The binder covered a surface of Acidovorax glutathione peroxidase made up of an exposed strand, part of a neighbouring strand and an adjoining loop. Lysines and arginines lay among hydrophobic side chains there, and the strand offered backbone groups for hydrogen bonding.

Target sequence: MTDHTAPAPDARPALPDHLSVDPRSPHHAPAVFEHDIGIRLNGKERFDVQEYCVSEGWVKVPAGKTVDRKGQPLMIKLKGTVEAFYR

Starting minibinder, 91 residues: LSIEAEGYRLRIFQINPSDEDPNWLDVTVDVERDGRVSMYAALFDVRTGRILSLFREMPGGDYDEQLEAPLTPEQRRVARAILALLRRFLQ

This is the structural model for those sequences.
């Protein structure tokens, strides 16, 4: 008689409301980046998101090849409905 | 180089093709008034001659934020000035 269901071993941390890929950000959470993360903005998946906030409804993405005054990729903040998920 | 429009002095800093559509340009413009320069970024549709999205450099300089409709009167003046610049540059 088999009566055990092993606990789900998925120890992937809950995705934070606010997350940044930048290790210097106070919103950087290294444990989540051990996994493959997906982001949708207004129902369409984006692959260029560098920072998001679900509750405030925005993502930050680089503006293509455009650079800021310091010669680093120009970041733009796009507003909308944000969904973060693990693949 | 520079133009003056709507009480601003404007200069294109960059123009790049958009990654999202072959008819769109990513443009950055320095907008000067009263000795202060602010950067705006615009997504511009060359087919229609219209600005699709406008972004303003935020304090601290870490990102540009999308300006939401309806634009304030000042934002509309800046948008008109940027549009005038782009239409002249892209004739």
């Amino acid at each position: 008689m088999t009566d055990h269901t092993a606990p789900a071993p998925d120890a992937r941390p809950a995705l934070p409301d606010h997350l940044s890929v930048d290790p210097r950000s106070p919103h950087h959470a290294p444990a989540v980046f051990e996994h493959d993360i997906g982001i949708r903005l207004n129902g369409k998946e984006r692959f260029d998101v560098q920072e998001y906030c679900v509750s405030e409804g925005w993502v930050k993405v680089p503006a293509g090849k455009t650079v800021d005054r310091k010669g680093q990729p120009l970041m733009i903040k796009l507003k909308g409905t944000v969904e973060a998920f693990y693949r | 180089l520079s133009i003056e429009a709507e009480g601003y002095r404007l200069r294109i800093f960059q123009i790049n093709p958009s990654d999202e559509d072959p008819n769109w340009l990513d443009v950055t413009v320095d907008v000067e008034r009263d000795g202060r320069v602010s950067m705006y970024a615009a997504l511009f549709d060359v087919r229609t001659g219209r600005i699709l999205s406008l972004f303003r450099e935020m304090p601290g300089g870490d990102y540009d934020e999308q300006l939401e409709a309806p634009l304030t009167p000042e934002q509309r003046r800046v948008a008109r000035a940027i549009l005038a610049l782009l239409r002249r540059f892209l004739q």

At the start, binder D64 paired its backbone with target M75 and K77, and binder F55 rested against target I76 and L78. Binder Q14 and N16 held the target loop at T66 and V67, while acidic side chains met target R46, K65, R69 and K79. Nothing was measured in a laboratory: all structures and outcomes were computed predictions.

## Round 1: D30 and D64

With D30->H and D64->E, the binder was predicted to bind more tightly and became the incumbent, the design on which further replacements were made. Position 30 lost its salt bridge to target R69. Binder E64 formed one with target K77, while the backbone pairing with target M75 and K77 passed to binder Y63. This shift in strand register may have helped, but neither replacement was tested alone.

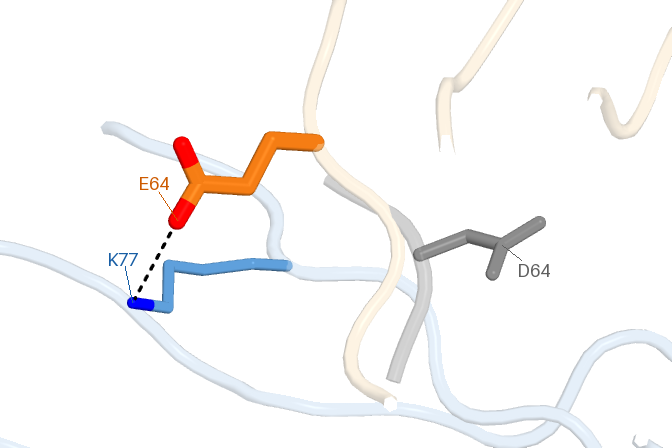
D64->E beside target K77, with the old binder laid onto the new pose; the old side chain is gray, the new one orange and target residues blue. Here and below, any dashes link polar atoms that lie close in one sampled model; the text follows the consensus of the predictions, so the two can differ.

## Round 2: L54 and P70

L54->V and P70->A lowered predicted affinity sharply and were dropped. Neither original residue had a steady target contact, and the variant could not be placed reliably. The contacts do not explain the loss; an effect on the binder's own fold is possible.

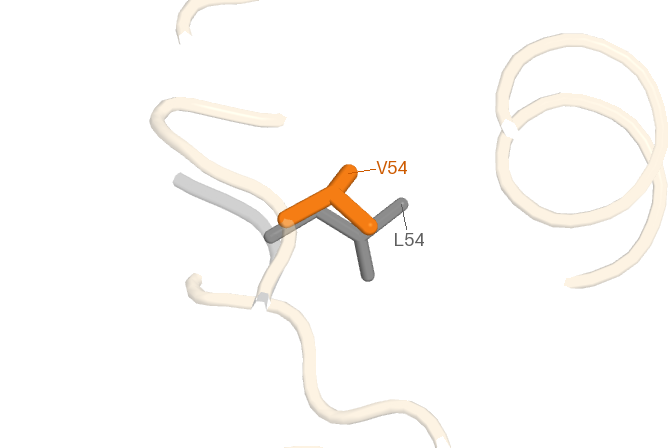
L54->V, with the variant laid onto the earlier pose and no target residue close enough to draw.

## Round 3: Q14 and M39

The variant carrying Q14->M and M39->V was predicted to bind far more weakly, so the incumbent stayed. Binder Q14 had touched target T66 and hydrogen-bonded to the V67 backbone, while binder M39 had leaned on target R69. No dependable pose emerged, and this round could not separate the two effects.

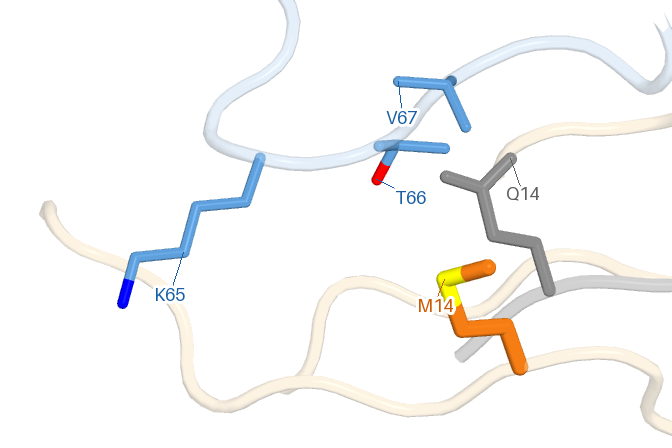
Q14->M near target K65, T66 and V67.

## Round 4: N16

Predicted affinity was much lower with N16->D, which was discarded. Binder N16 had hydrogen-bonded to target T66. Aspartate has a similar shape but adds a charge and lacks the amide's donor group. Either difference might have mattered, though the new pose was too uncertain to tell.

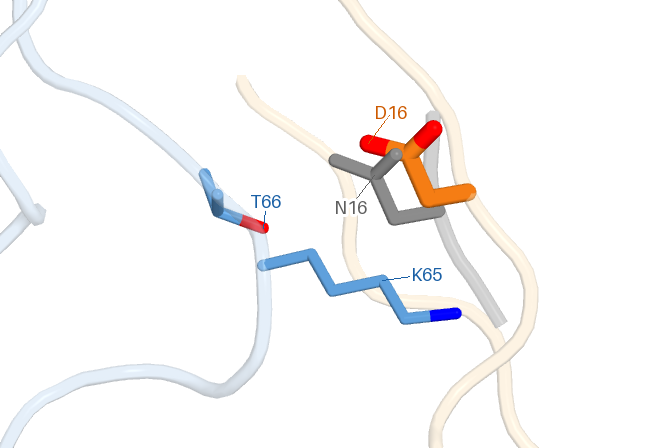
N16->D near target K65 and T66, with the variant laid onto the earlier pose.

## Round 5: Y63

Y63->W was predicted to bind far more weakly and was not kept. Binder Y63 had nestled against target L74 and I76 while its backbone paired with the target strand. The variant had no reliable pose; perhaps the larger ring could not fit without disturbing that pairing.

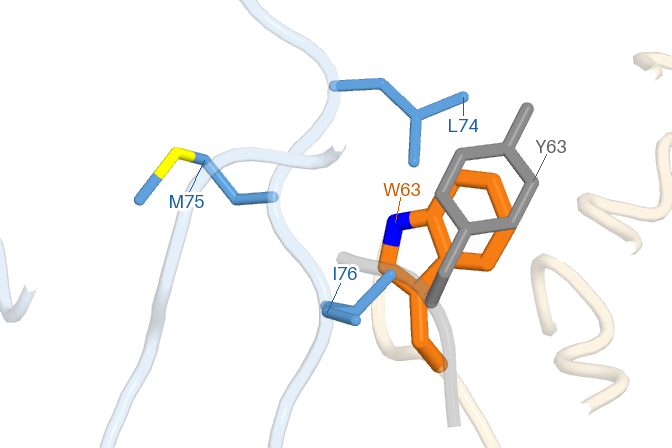
Y63->W near target L74, M75 and I76, with the variant laid onto the earlier pose.

## Round 6: E57

E57->D gave a much lower predicted affinity, leaving the incumbent in place. Binder E57 had formed a salt bridge with target R69. Aspartate keeps the charge but is one carbon shorter, so reach may have mattered, although there was no trustworthy pose to confirm it.

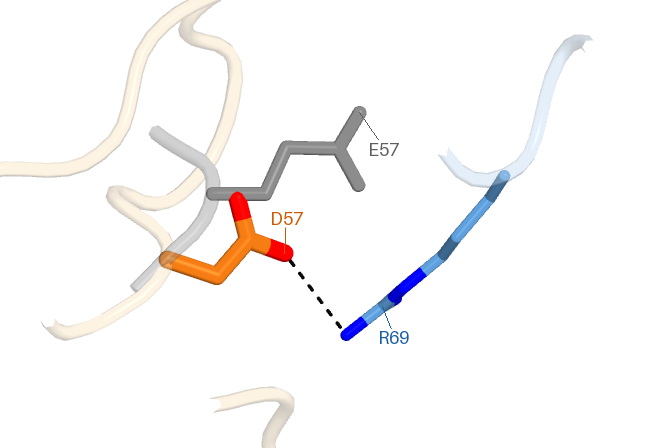
E57->D beside target R69.

## Round 7: H30 and M39

H30->D and M39->Y together raised predicted affinity, and both were carried forward. Binder D30 regained its salt bridge to target R69, and Y39 lay against that arginine as methionine had. A carboxylate and an aromatic ring both suit arginine's flat, charged end, which may explain the gain. The bonds from binder N16 to target T66 and binder E57 to target R69 disappeared, so neither was indispensable in this design.

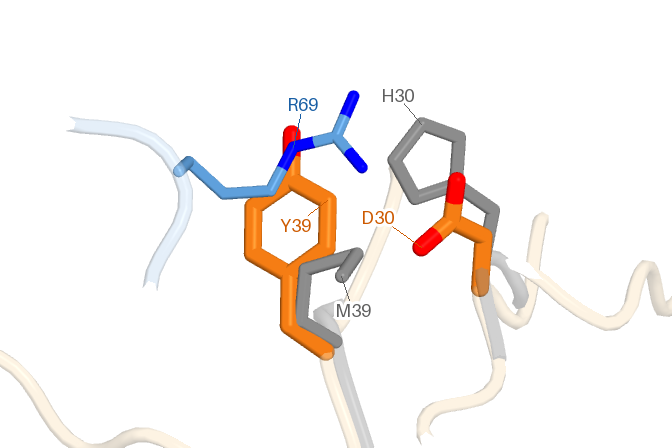
M39->Y and H30->D around target R69.

## Round 8: Q14 and Y63

Combining Q14->M with Y63->K produced a binder predicted to bind far more weakly, and it was set aside. Binder Q14 had held the target loop, and Y63 had covered target L74 and I76. Lysine plausibly suited that hydrophobic patch poorly, but the pose was unresolved and the effects were not separated.

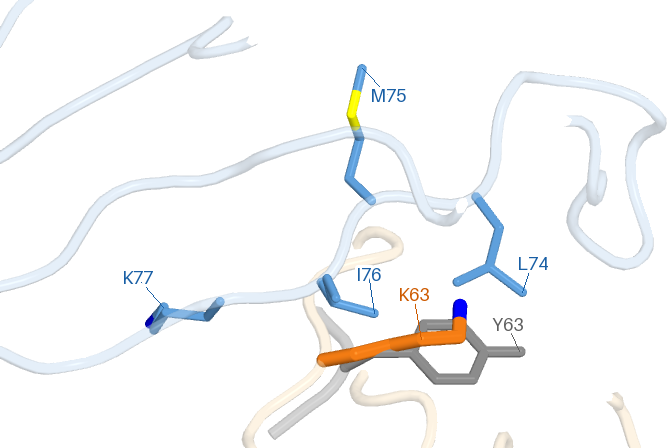
Y63->K near target L74, M75, I76 and K77, with the variant laid onto the earlier pose.

## Round 9: D26 and E64

After D26->E and E64->D, predicted affinity was lower and the incumbent stood. Binder E26 hydrogen-bonded to target T66, which D26 had only grazed. Binder D64 gave up the salt bridge to target K77 and resumed backbone pairing with M75 and K77. The pose shifted, and binder D19 lost its salt bridge to target K65. The return toward the starting register may have cost more than the new bond supplied.

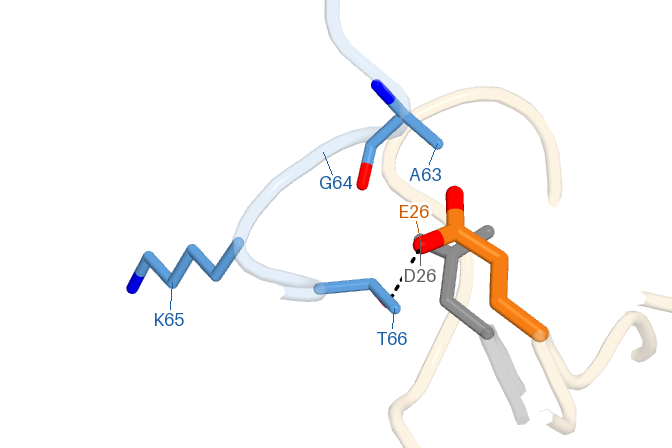
D26->E beside target A63, G64, K65 and T66.

## Round 10: A41

A41->L was predicted to bind more tightly and gave the next incumbent. Both side chains touched target L74, but leucine probably buried more of that hydrophobic surface. Contacts along the loop also rearranged: binder N16 recovered its hydrogen bond to target T66, binder Q14 moved its packing from target T66 to V67, and binder D19 let go of target K65.

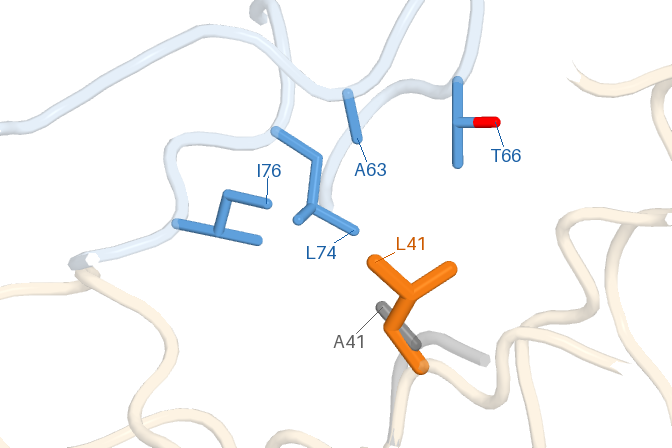
A41->L among target A63, T66, L74 and I76.

## Round 11: F55 and Y63

F55->S with Y63->M made predicted affinity far lower, and neither was retained. Binder F55 had covered target I76 and L78, whereas serine scarcely reached I76. Binder M63 preserved the backbone pairing and the contacts with target L74 and I76. Losing the phenylalanine ring therefore seemed the likelier cause, though it was not isolated.

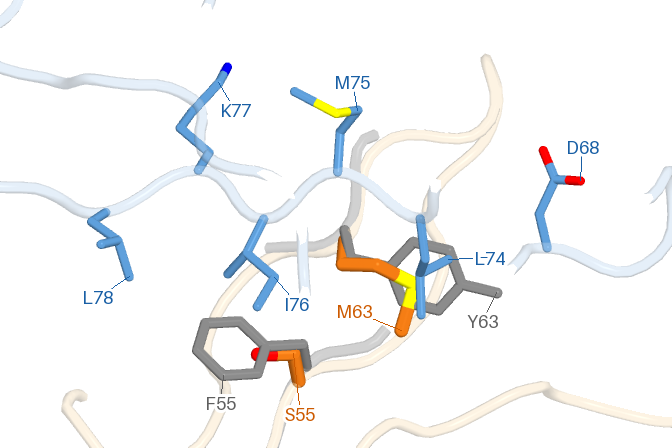
Y63->M and F55->S with target D68 and the strand from L74 to L78.

## Round 12: Q14

On its own, Q14->M left predicted affinity about the same, and the incumbent kept Q14. Methionine still touched target V67 but lost the hydrogen bond to its backbone, which was apparently dispensable here. This pointed toward M39->V and Y63->K as the sources of the losses in rounds 3 and 8, although those were made on earlier incumbents.

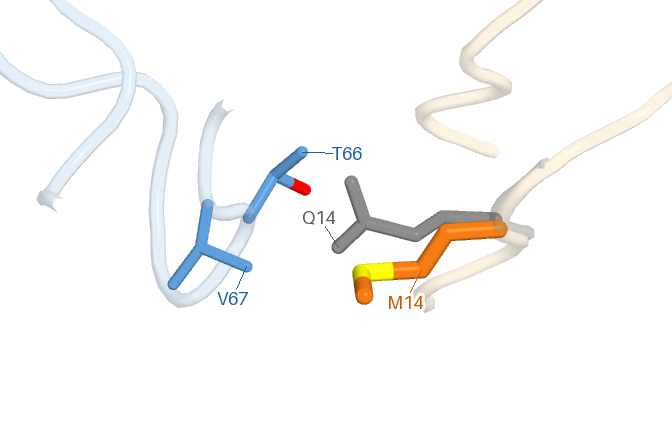
Q14->M beside target T66 and V67.

## Round 13: E68

E68->A was predicted to bind about as tightly as the incumbent and was not adopted. It removed the salt bridge between this binder loop and target K79. Ion pairs exposed to water often contribute little, which may have been the case here.

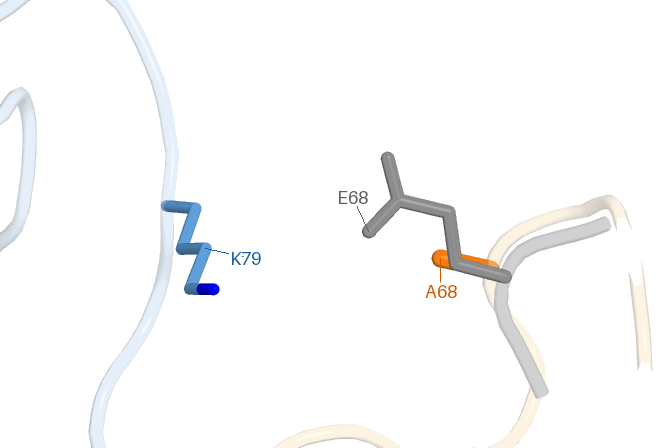
E68->A beside target K79.

## Round 14: Y39 and E68

The pair Y39->K and E68->D was predicted to bind more weakly and was rejected. Binder K39 put a positive charge next to target R69, binder D68 hardly reached target K79, and binder L41 lost contact with target L74. Since the K79 salt bridge had been expendable in round 13, repulsion and lost packing at position 39 were the more plausible causes.

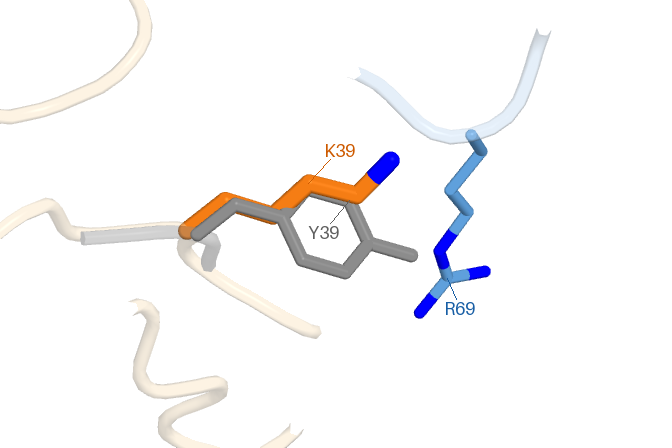
Y39->K beside target R69.

## Round 15: T28 and Y39

Predicted affinity fell steeply with T28->K and Y39->F, so the incumbent remained. Binder T28 had only brushed the target, whereas K28 lay against target T66 and hydrogen-bonded to the V67 backbone. Binder F39 still met target R69, but packing was lost between binder Q14 and target V67 and between binder L41 and target L74. Lysine may have crowded its neighbours, or the tyrosine hydroxyl may have mattered; the contacts did not settle which.

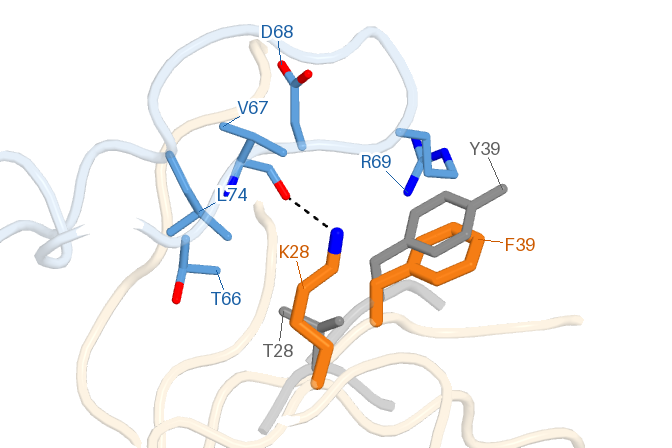
T28->K and Y39->F with target T66, V67, D68, R69 and L74.

## Round 16: D62

D62->T brought higher predicted affinity and entered the incumbent. Binder D62 had touched target K60 and formed a salt bridge with it. Threonine gave up the charge pairing but contacted target K60, I76 and K77. Its branched side chain favours strands and offers a methyl group, so better packing and a steadier strand were both plausible reasons.

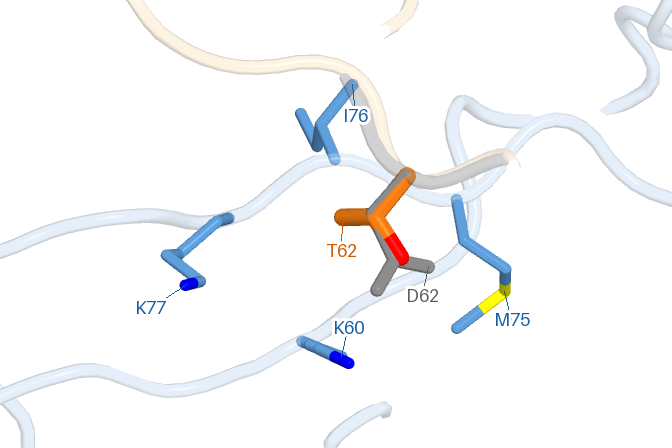
D62->T among target K60, M75, I76 and K77.

## Round 17: L41

With L41->Y, predicted affinity was essentially unchanged, and L41 stayed. Tyrosine kept the contact with target L74 and also reached target A63 and I76. Elsewhere, binder T62 gained a hydrogen bond to target K60, while binder R11 came near the like charge of target R69. These changes may have offset one another, or leucine may already have supplied the useful burial.

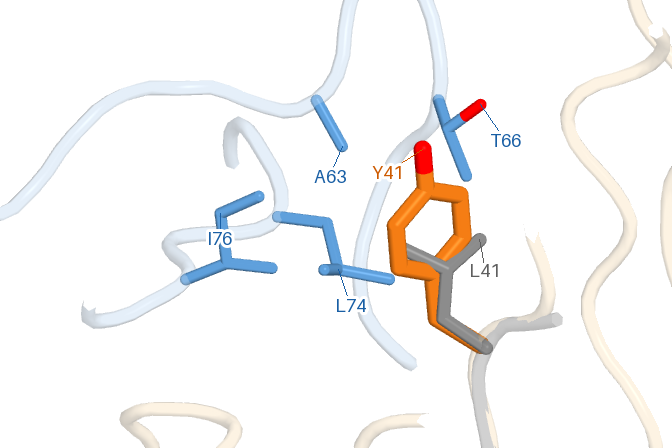
L41->Y among target A63, T66, L74 and I76.

## The final design and what the target wants

The best design was the incumbent from round 16, carrying M39->Y, A41->L, D62->T and D64->E, with D30 restored. It was predicted to bind far more tightly than the start, and its interface was modelled with confidence.

Final sequence: LSIEAEGYRLRIFQINPSDEDPNWLDVTVDVERDGRVSYYLALFDVRTGRILSLFREMPGGTYEEQLEAPLTPEQRRVARAILALLRRFLQ

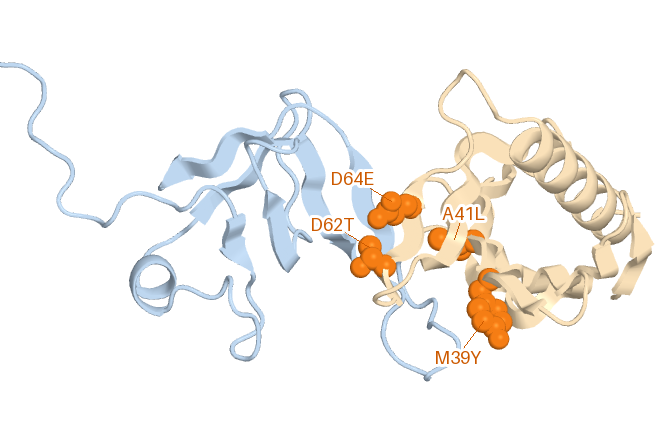
The whole final complex, with the target pale blue, the binder pale orange and side chains that differ from the start as orange spheres.

The predictions favoured a binder strand paired with target M75 and K77 through binder Y63, flanked by threonine at 62 and a glutamate at 64 that reached target K77. They also favoured hydrophobic cover for target L74, I76 and L78, supplied by binder L41, F55 and Y63, with tyrosine serving about equally at 41. Target R69 was best accommodated by an acid at binder position 30 and tyrosine at 39. Only the gains from L41 and T62 were isolated by single replacements.

Binder position 14 tolerated methionine, and 68 tolerated alanine. The predictions argued against N16->D, E57->D and Y63->W, each tested alone on an early incumbent, and against L54->V with P70->A. Other paired rounds suggested, less firmly, avoiding serine at binder position 55, valine at 39, a return to aspartate at 64, and lysine at 28, 39 or 63 against this already positive surface.